A tyrosine, offering both a flat ring and a hydrogen-bonding hydroxyl, stands out among the arginines and glutamates of this site. It belongs to our target, a tetracycline repressor TetR C-terminal domain-containing protein from Pseudonocardiaceae, which we approach with a 77-residue minibinder. Every structure here is computed, and every verdict on binding comes from a prediction about the interface, not a measurement.

Target sequence: MKPGSDPVSPELREGIALLAAYLLSSGRRLLEETPGYALYRLLEGARRALELLETAGEATPDLVAVRSQLDGVVFGPPADRDFATLLDNLCAGLVTALTQPDTAAEPAP

Starting binder: SLEERGEKLAKQIKQFNRKFIKESKKLEKEHEETMAAIPESDEEGAKEARHAHEARIKKLQRKYEGKIDKAVRDFLN

That tyrosine is the target's Tyr37, and the binder presents two helices to the surface around it. Mutations are always in the binder, and the residues they contact are the target's. Each round is compared with the reference, the best design so far.

## Round 1: position 58

We mutate lysine 58 to histidine in helix 2. The lysine rests against Tyr40 and Val74, hydrogen-bonds to the backbone of Val73, Val74 and Gly76, and lies near the positive Arg81. Once this variant is adopted, the binder is predicted to bind far more tightly, so it becomes the reference. His58 gives up the backbone bonds and lies against Tyr37 and Tyr40. A compact, mostly neutral ring probably suits these tyrosines and may ease charge repulsion.

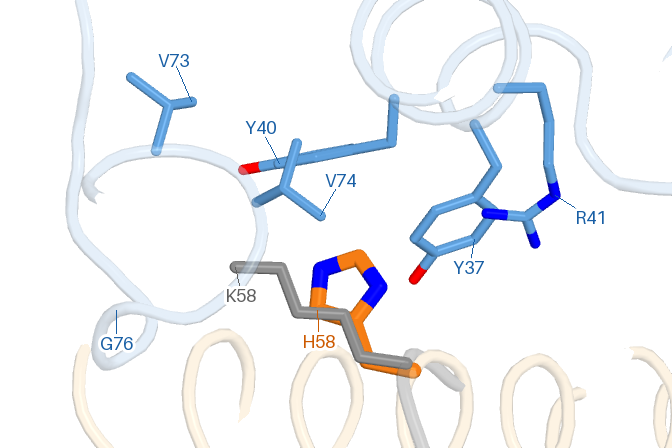
Lysine 58 to histidine near Tyr37, Tyr40 and Val74, with the old side chain gray, the new one orange and target residues blue. Here and below, any dashes link polar atoms that lie close in one sampled model; the text goes by what most predictions agree on, which may be fewer bonds.

## Round 2: position 57

Next comes isoleucine 57 to leucine, at a helix 2 residue that leans on Tyr37. The model says this greatly weakens the interface. Leu57 still touches Tyr37, so the contacts do not explain the loss; the branching of the side chain may matter.

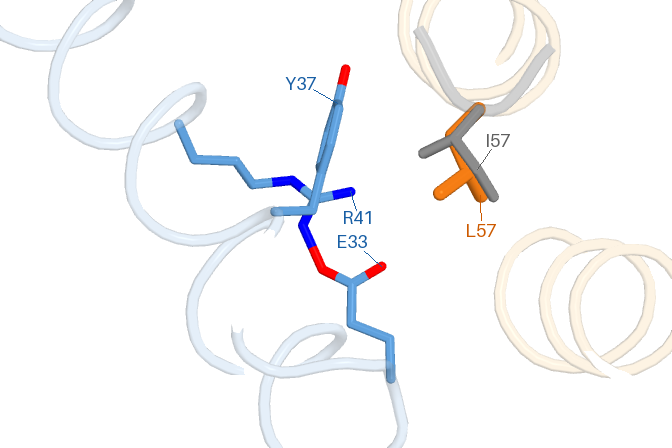
Isoleucine 57 to leucine, with Glu33, Tyr37 and Arg41.

## Round 3: position 61

We change glutamine 61 to methionine in helix 2, where the glutamine touches and hydrogen-bonds to Arg41. If the binder takes on this mutation, its engagement will likely be enhanced, and we carry it forward. Met61 lies against Tyr37, which also gains contacts from the binder's Phe20 and Glu28. A flexible, nonpolar chain plausibly helps the binder close around the ring.

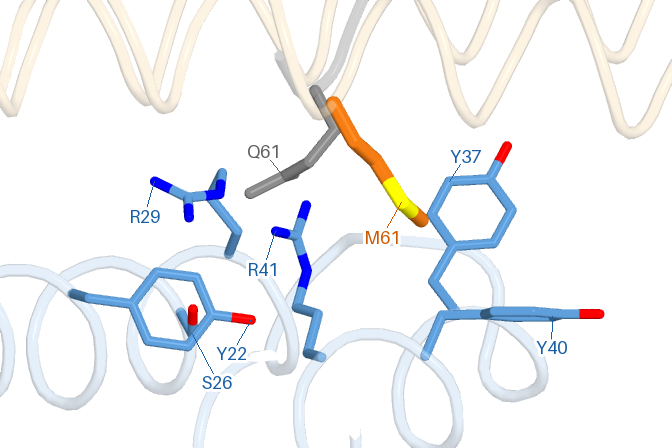
Glutamine 61 to methionine, with Tyr22, Tyr37 and Arg41.

## Round 4: positions 28, 68 and 77

This round combines glutamate 28 to serine, isoleucine 68 to asparagine and asparagine 77 to tyrosine. Glu28, in helix 1, hydrogen-bonds to Thr34 and Tyr37; Ile68 grazes Ser25 and Arg29, and the terminal Asn77 grazes Glu14. Predicted affinity worsens sharply. Asn68 bonds to Ser25 and Arg29, and Tyr77 to Glu14, but Ser28 hardly reaches Tyr37. New hydrogen bonds do not guarantee a gain, though we cannot single out a culprit.

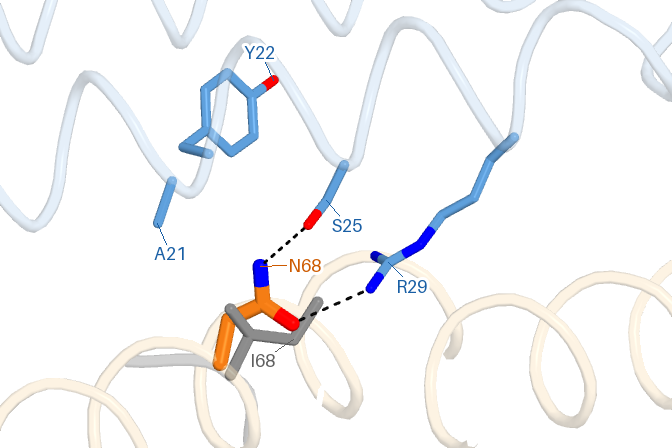
Isoleucine 68 to asparagine, with Ser25 and Arg29.

## Round 5: positions 55, 65 and 76

Along helix 2 we make alanine 55 to methionine, glutamate 65 to histidine and leucine 76 to methionine. The originals touch Pro78, Tyr22 and Glu14 respectively, and Glu65 sits near the like-charged Glu44. With these adopted, the modelled binder holds much more loosely. Those packing contacts survive, His65 bonds to Arg41, and Met76 adds Arg13 and Ala17, while the binder's Glu28 loses Thr34. The contacts offer no clear explanation.

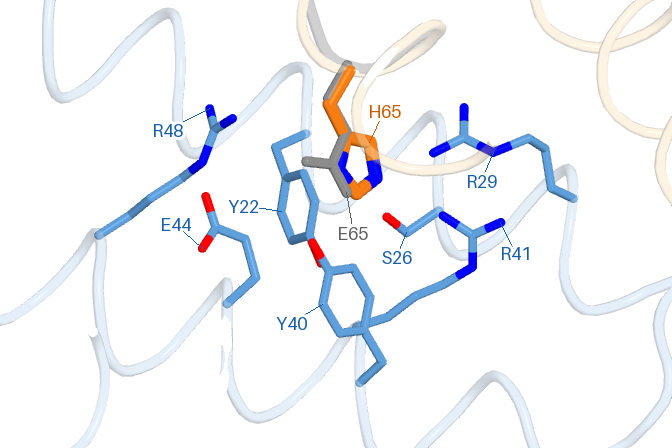
Glutamate 65 to histidine, with Tyr22, Arg41 and Glu44.

## Round 6: positions 20, 28 and 61

We pair phenylalanine 20 to tyrosine with glutamate 28 to alanine and methionine 61 to leucine. All the original residues touch Tyr37; Phe20, in helix 1, also meets Arg29, and Glu28 bonds to Thr34. The model reports a much weaker interface. Tyr20 hydrogen-bonds to Glu33 and Arg41, Ala28 has no lasting partner, and Leu61 turns to Arg41. Each position loses Tyr37, which may be the shared cost.

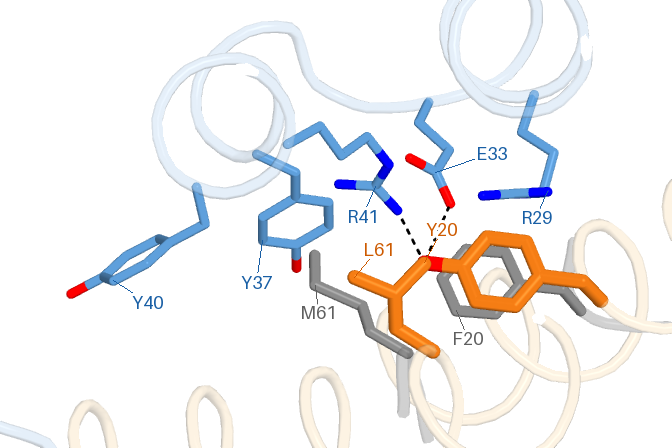
Phenylalanine 20 to tyrosine and methionine 61 to leucine, with Glu33, Tyr37 and Arg41.

## Round 7: position 20

Now phenylalanine 20 to tyrosine stands alone, altering the ring that touches Arg29 and Tyr37. With this change, engagement will likely be preserved, and the reference stays. Tyr20 keeps Arg29 and bonds to Glu33 and Arg41, perhaps offsetting its lost Tyr37 contact. This points to position 28, position 61 or both as the trouble in round 6.

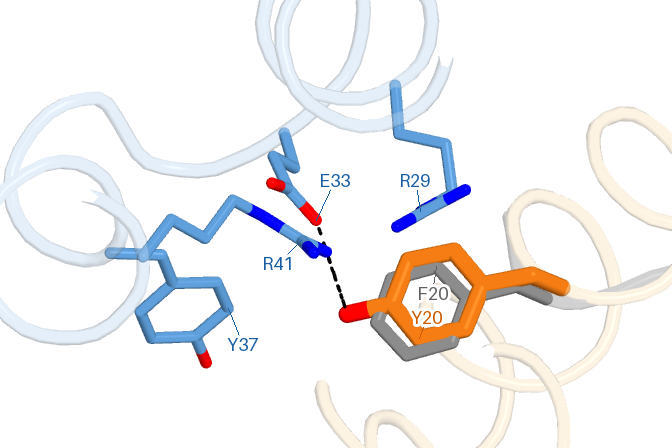
Phenylalanine 20 to tyrosine, with Arg29, Glu33, Tyr37 and Arg41.

## Round 8: positions 54, 61 and 69

The mutations, all in helix 2, are glutamate 54 to valine, methionine 61 to isoleucine and aspartate 69 to glutamine. Glu54 bonds to Tyr40 and touches Pro78, Met61 meets Tyr37, and Asp69 touches Leu18 and forms a salt bridge with Arg48. Computed affinity falls steeply. Val54 keeps only Pro78, Ile61 shifts to Arg41, and the neutral Gln69 keeps only Leu18. Any of these losses could contribute.

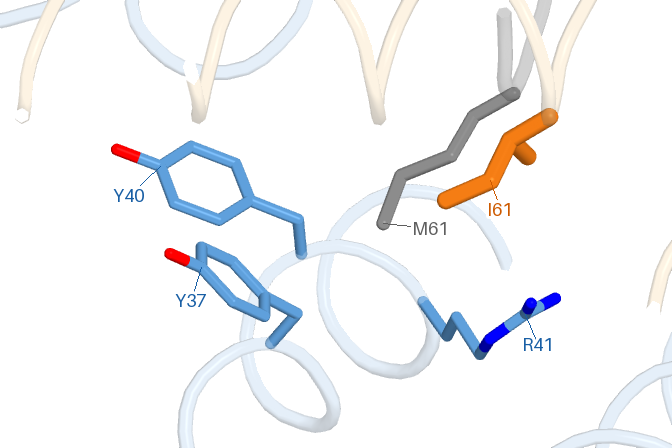
Methionine 61 to isoleucine, with Tyr37, Tyr40 and Arg41.

## Round 9: position 17

We mutate asparagine 17 to tyrosine in helix 1, where the small amide touches and hydrogen-bonds to Arg29. Once this is in place, the binder is expected to bind far more loosely. The model cannot place the variant reliably, so there are no new contacts to read. The ring may simply be too bulky here.

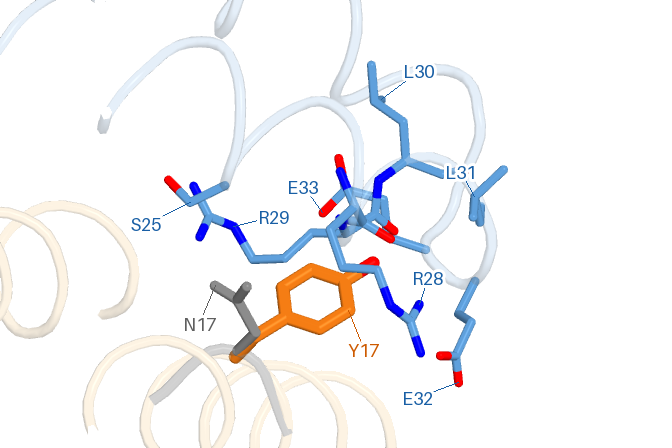
Asparagine 17 to tyrosine, laid onto the earlier design's pose, with Ser25, Arg28 and Arg29.

## Round 10: position 20

Here phenylalanine 20 to leucine replaces the ring against Arg29 and Tyr37. According to the model, the interface weakens greatly. Leu20 retains only Arg29. Since tyrosine is tolerated, the position seems to need an aromatic ring's reach and flat face, beyond mere hydrophobicity.

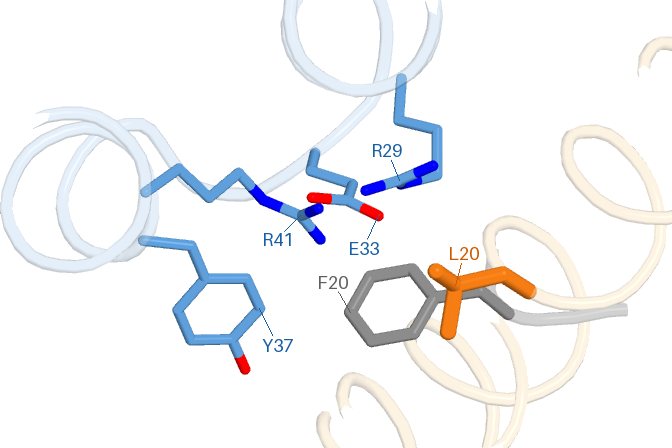
Phenylalanine 20 to leucine, with Arg29 and Tyr37.

## Round 11: position 54

We isolate glutamate 54 to valine, at the residue that bonds to Tyr40 and touches Pro78. If the binder takes this on, its engagement will likely be impaired. Val54 keeps Pro78 but appears too short to reach Tyr40. The drop is milder than in round 8, suggesting that the other mutations there add to the damage.

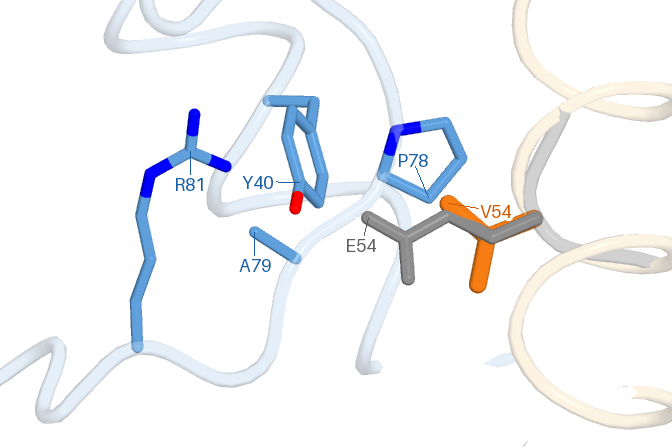
Glutamate 54 to valine, with Tyr40 and Pro78.

## Round 12: position 69

Consider aspartate 69 to phenylalanine, where the aspartate touches Leu18 and pairs with Arg48. Predicted affinity drops markedly. Phe69 spreads across Leu18, Tyr22 and Arg48, but cannot form the salt bridge. Extra packing apparently does not replace the negative charge, which the glutamine of round 8 also lacks.

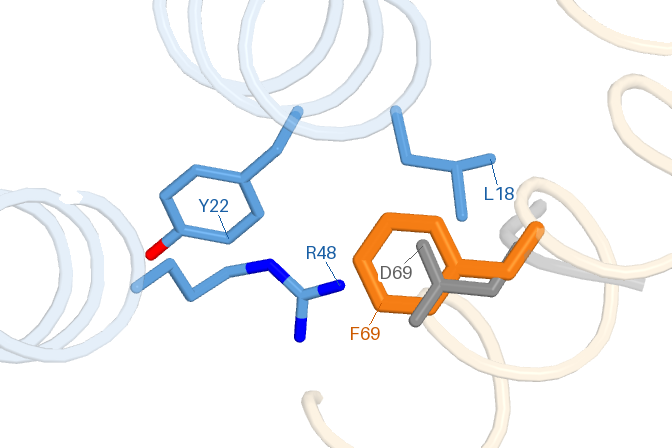
Aspartate 69 to phenylalanine, with Leu18, Tyr22 and Arg48.

## Round 13: position 24

We try serine 24 to glutamate, at a helix 1 residue that only brushes Tyr37. With it adopted, the binder is predicted to bind about as before, and we keep the reference. Glu24 touches Glu33 and hydrogen-bonds to Thr34 and Tyr37, while the binder's Phe20 loses Tyr37. The gains and losses may cancel.

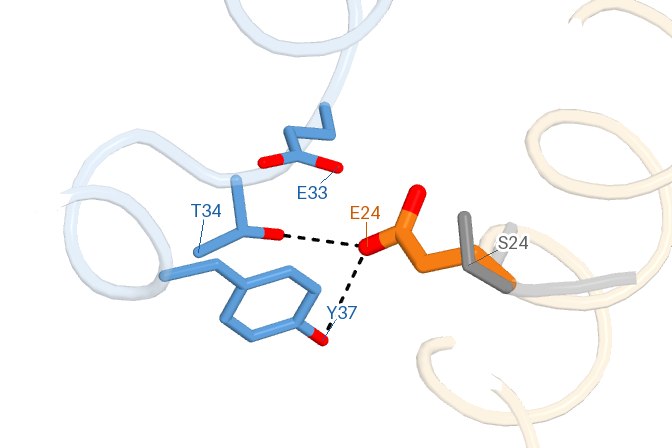
Serine 24 to glutamate, with Glu33, Thr34 and Tyr37.

## Round 14: positions 25, 58 and 77

This round joins lysine 25 to arginine, histidine 58 to lysine and asparagine 77 to glutamine. His58 rests on Tyr40, while Lys25 and Asn77 only skim Glu32 and Glu14 respectively. The model finds the interface substantially weakened. Arg25 remains marginal, Gln77 finds no stable partner, and Lys58 recovers its backbone hydrogen bonds. Round 1 makes the restored lysine the leading suspect, although it is not isolated here.

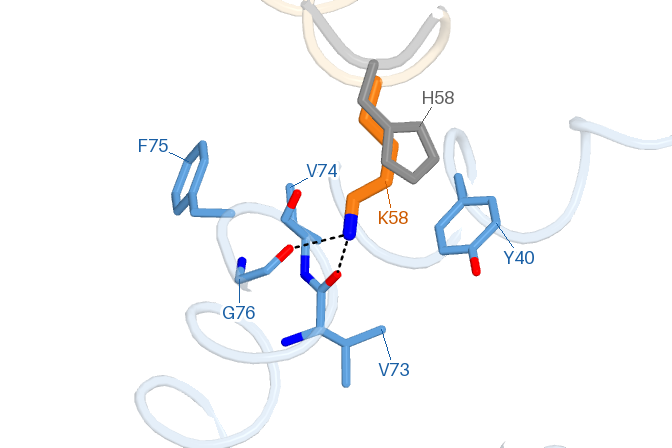
Histidine 58 to lysine, with Tyr40, Val73, Val74 and Gly76.

## Round 15: position 20

We make phenylalanine 20 to arginine, again at the ring touching Arg29 and Tyr37. Should the binder take this on, its engagement will likely be severely impaired. No dependable docking arrangement emerges. Losing the ring while bringing positive charge near Arg29 and Arg41 is a plausible cause.

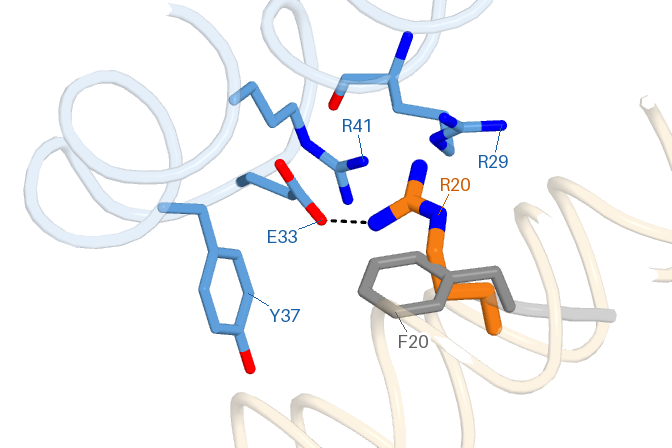
Phenylalanine 20 to arginine, with Arg29, Tyr37 and Arg41.

## Round 16: positions 20, 54 and 65

We combine phenylalanine 20 to tyrosine, glutamate 54 to tryptophan and glutamate 65 to aspartate. Phe20 touches Arg29 and Tyr37, Glu54 meets Tyr40 and Pro78, and Glu65 lies on Tyr22 near Glu44. Predicted affinity improves, and all three mutations enter the reference.

Tyr20 again bonds to Glu33 and Arg41, and Trp54 spans Tyr37, Tyr40 and Pro78. Asp65 keeps Tyr22, escapes Glu44 and forms a salt bridge with Arg29. Because Tyr20 alone changes little, the gain probably involves the broad tryptophan ring, the repositioned charge or both; we cannot separate them.

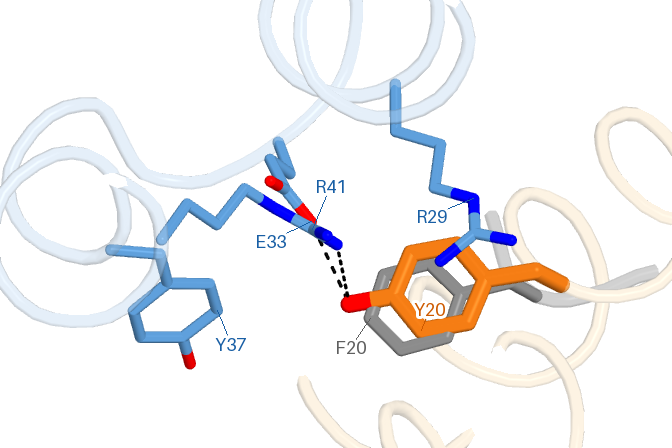
Phenylalanine 20 to tyrosine, with Arg29, Glu33 and Arg41.

## Round 17: position 20

We mutate tyrosine 20 to valine, where the tyrosine lies on Arg29 and bonds to Glu33 and Arg41. Once this variant is adopted, the modelled binder holds more loosely. Val20 keeps only Arg29, and the binder's Glu28 and His53 lose their hydrogen bonds to Tyr37. As with leucine, an aliphatic side chain seems a poor substitute for a ring.

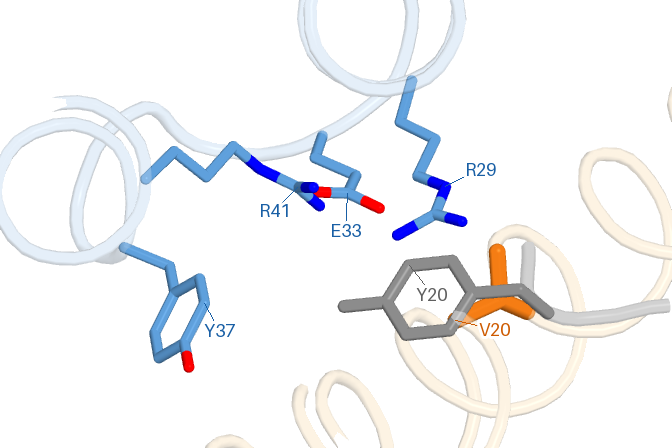
Tyrosine 20 to valine, with Arg29, Glu33 and Arg41.

## What this target wants

The best design is that of round 16, carrying Tyr20, Trp54, His58, Met61 and Asp65. Its interface is confidently modelled, and it is predicted to bind far better than the start.

Final binder: SLEERGEKLAKQIKQFNRKYIKESKKLEKEHEETMAAIPESDEEGAKEARHAHWARIHKLMRKYDGKIDKAVRDFLN

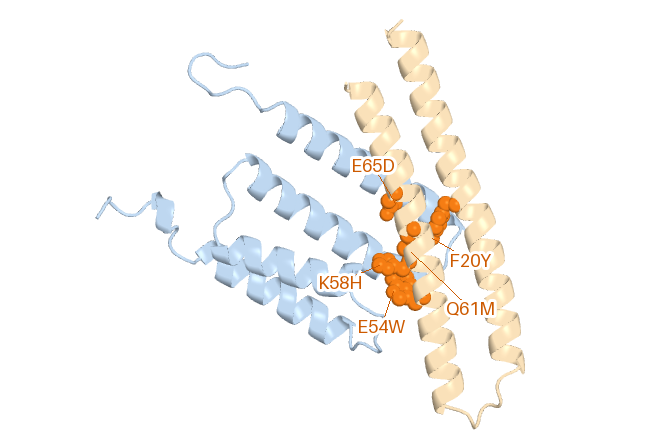
The whole final complex, with the target pale blue, the binder pale orange and side chains that differ from the start as orange spheres.

The predictions favor surrounding the target's Tyr37. From helix 2, the binder supplies isoleucine at 57 and methionine at 61 for packing, with histidine preferred to lysine nearby at 58. Position 54 seems to need enough reach to meet the target's Tyr40. Tryptophan provides it, though it is tested only in combination.

On helix 1, the predictions favor phenylalanine or tyrosine at 20 and the small asparagine at 17, both against the target's Arg29. Binder carboxylates also appear useful: Asp69 pairs with Arg48 and, on less direct evidence, Asp65 with Arg29 and Glu28 with Thr34 and Tyr37.

They disfavor leucine, valine or arginine at 20, tyrosine at 17, valine at 54, leucine at 57 and loss of the charge at 69. Added contacts alone are a poor guide, since on this surface the predictions appear to reward the right shape and charge at each position.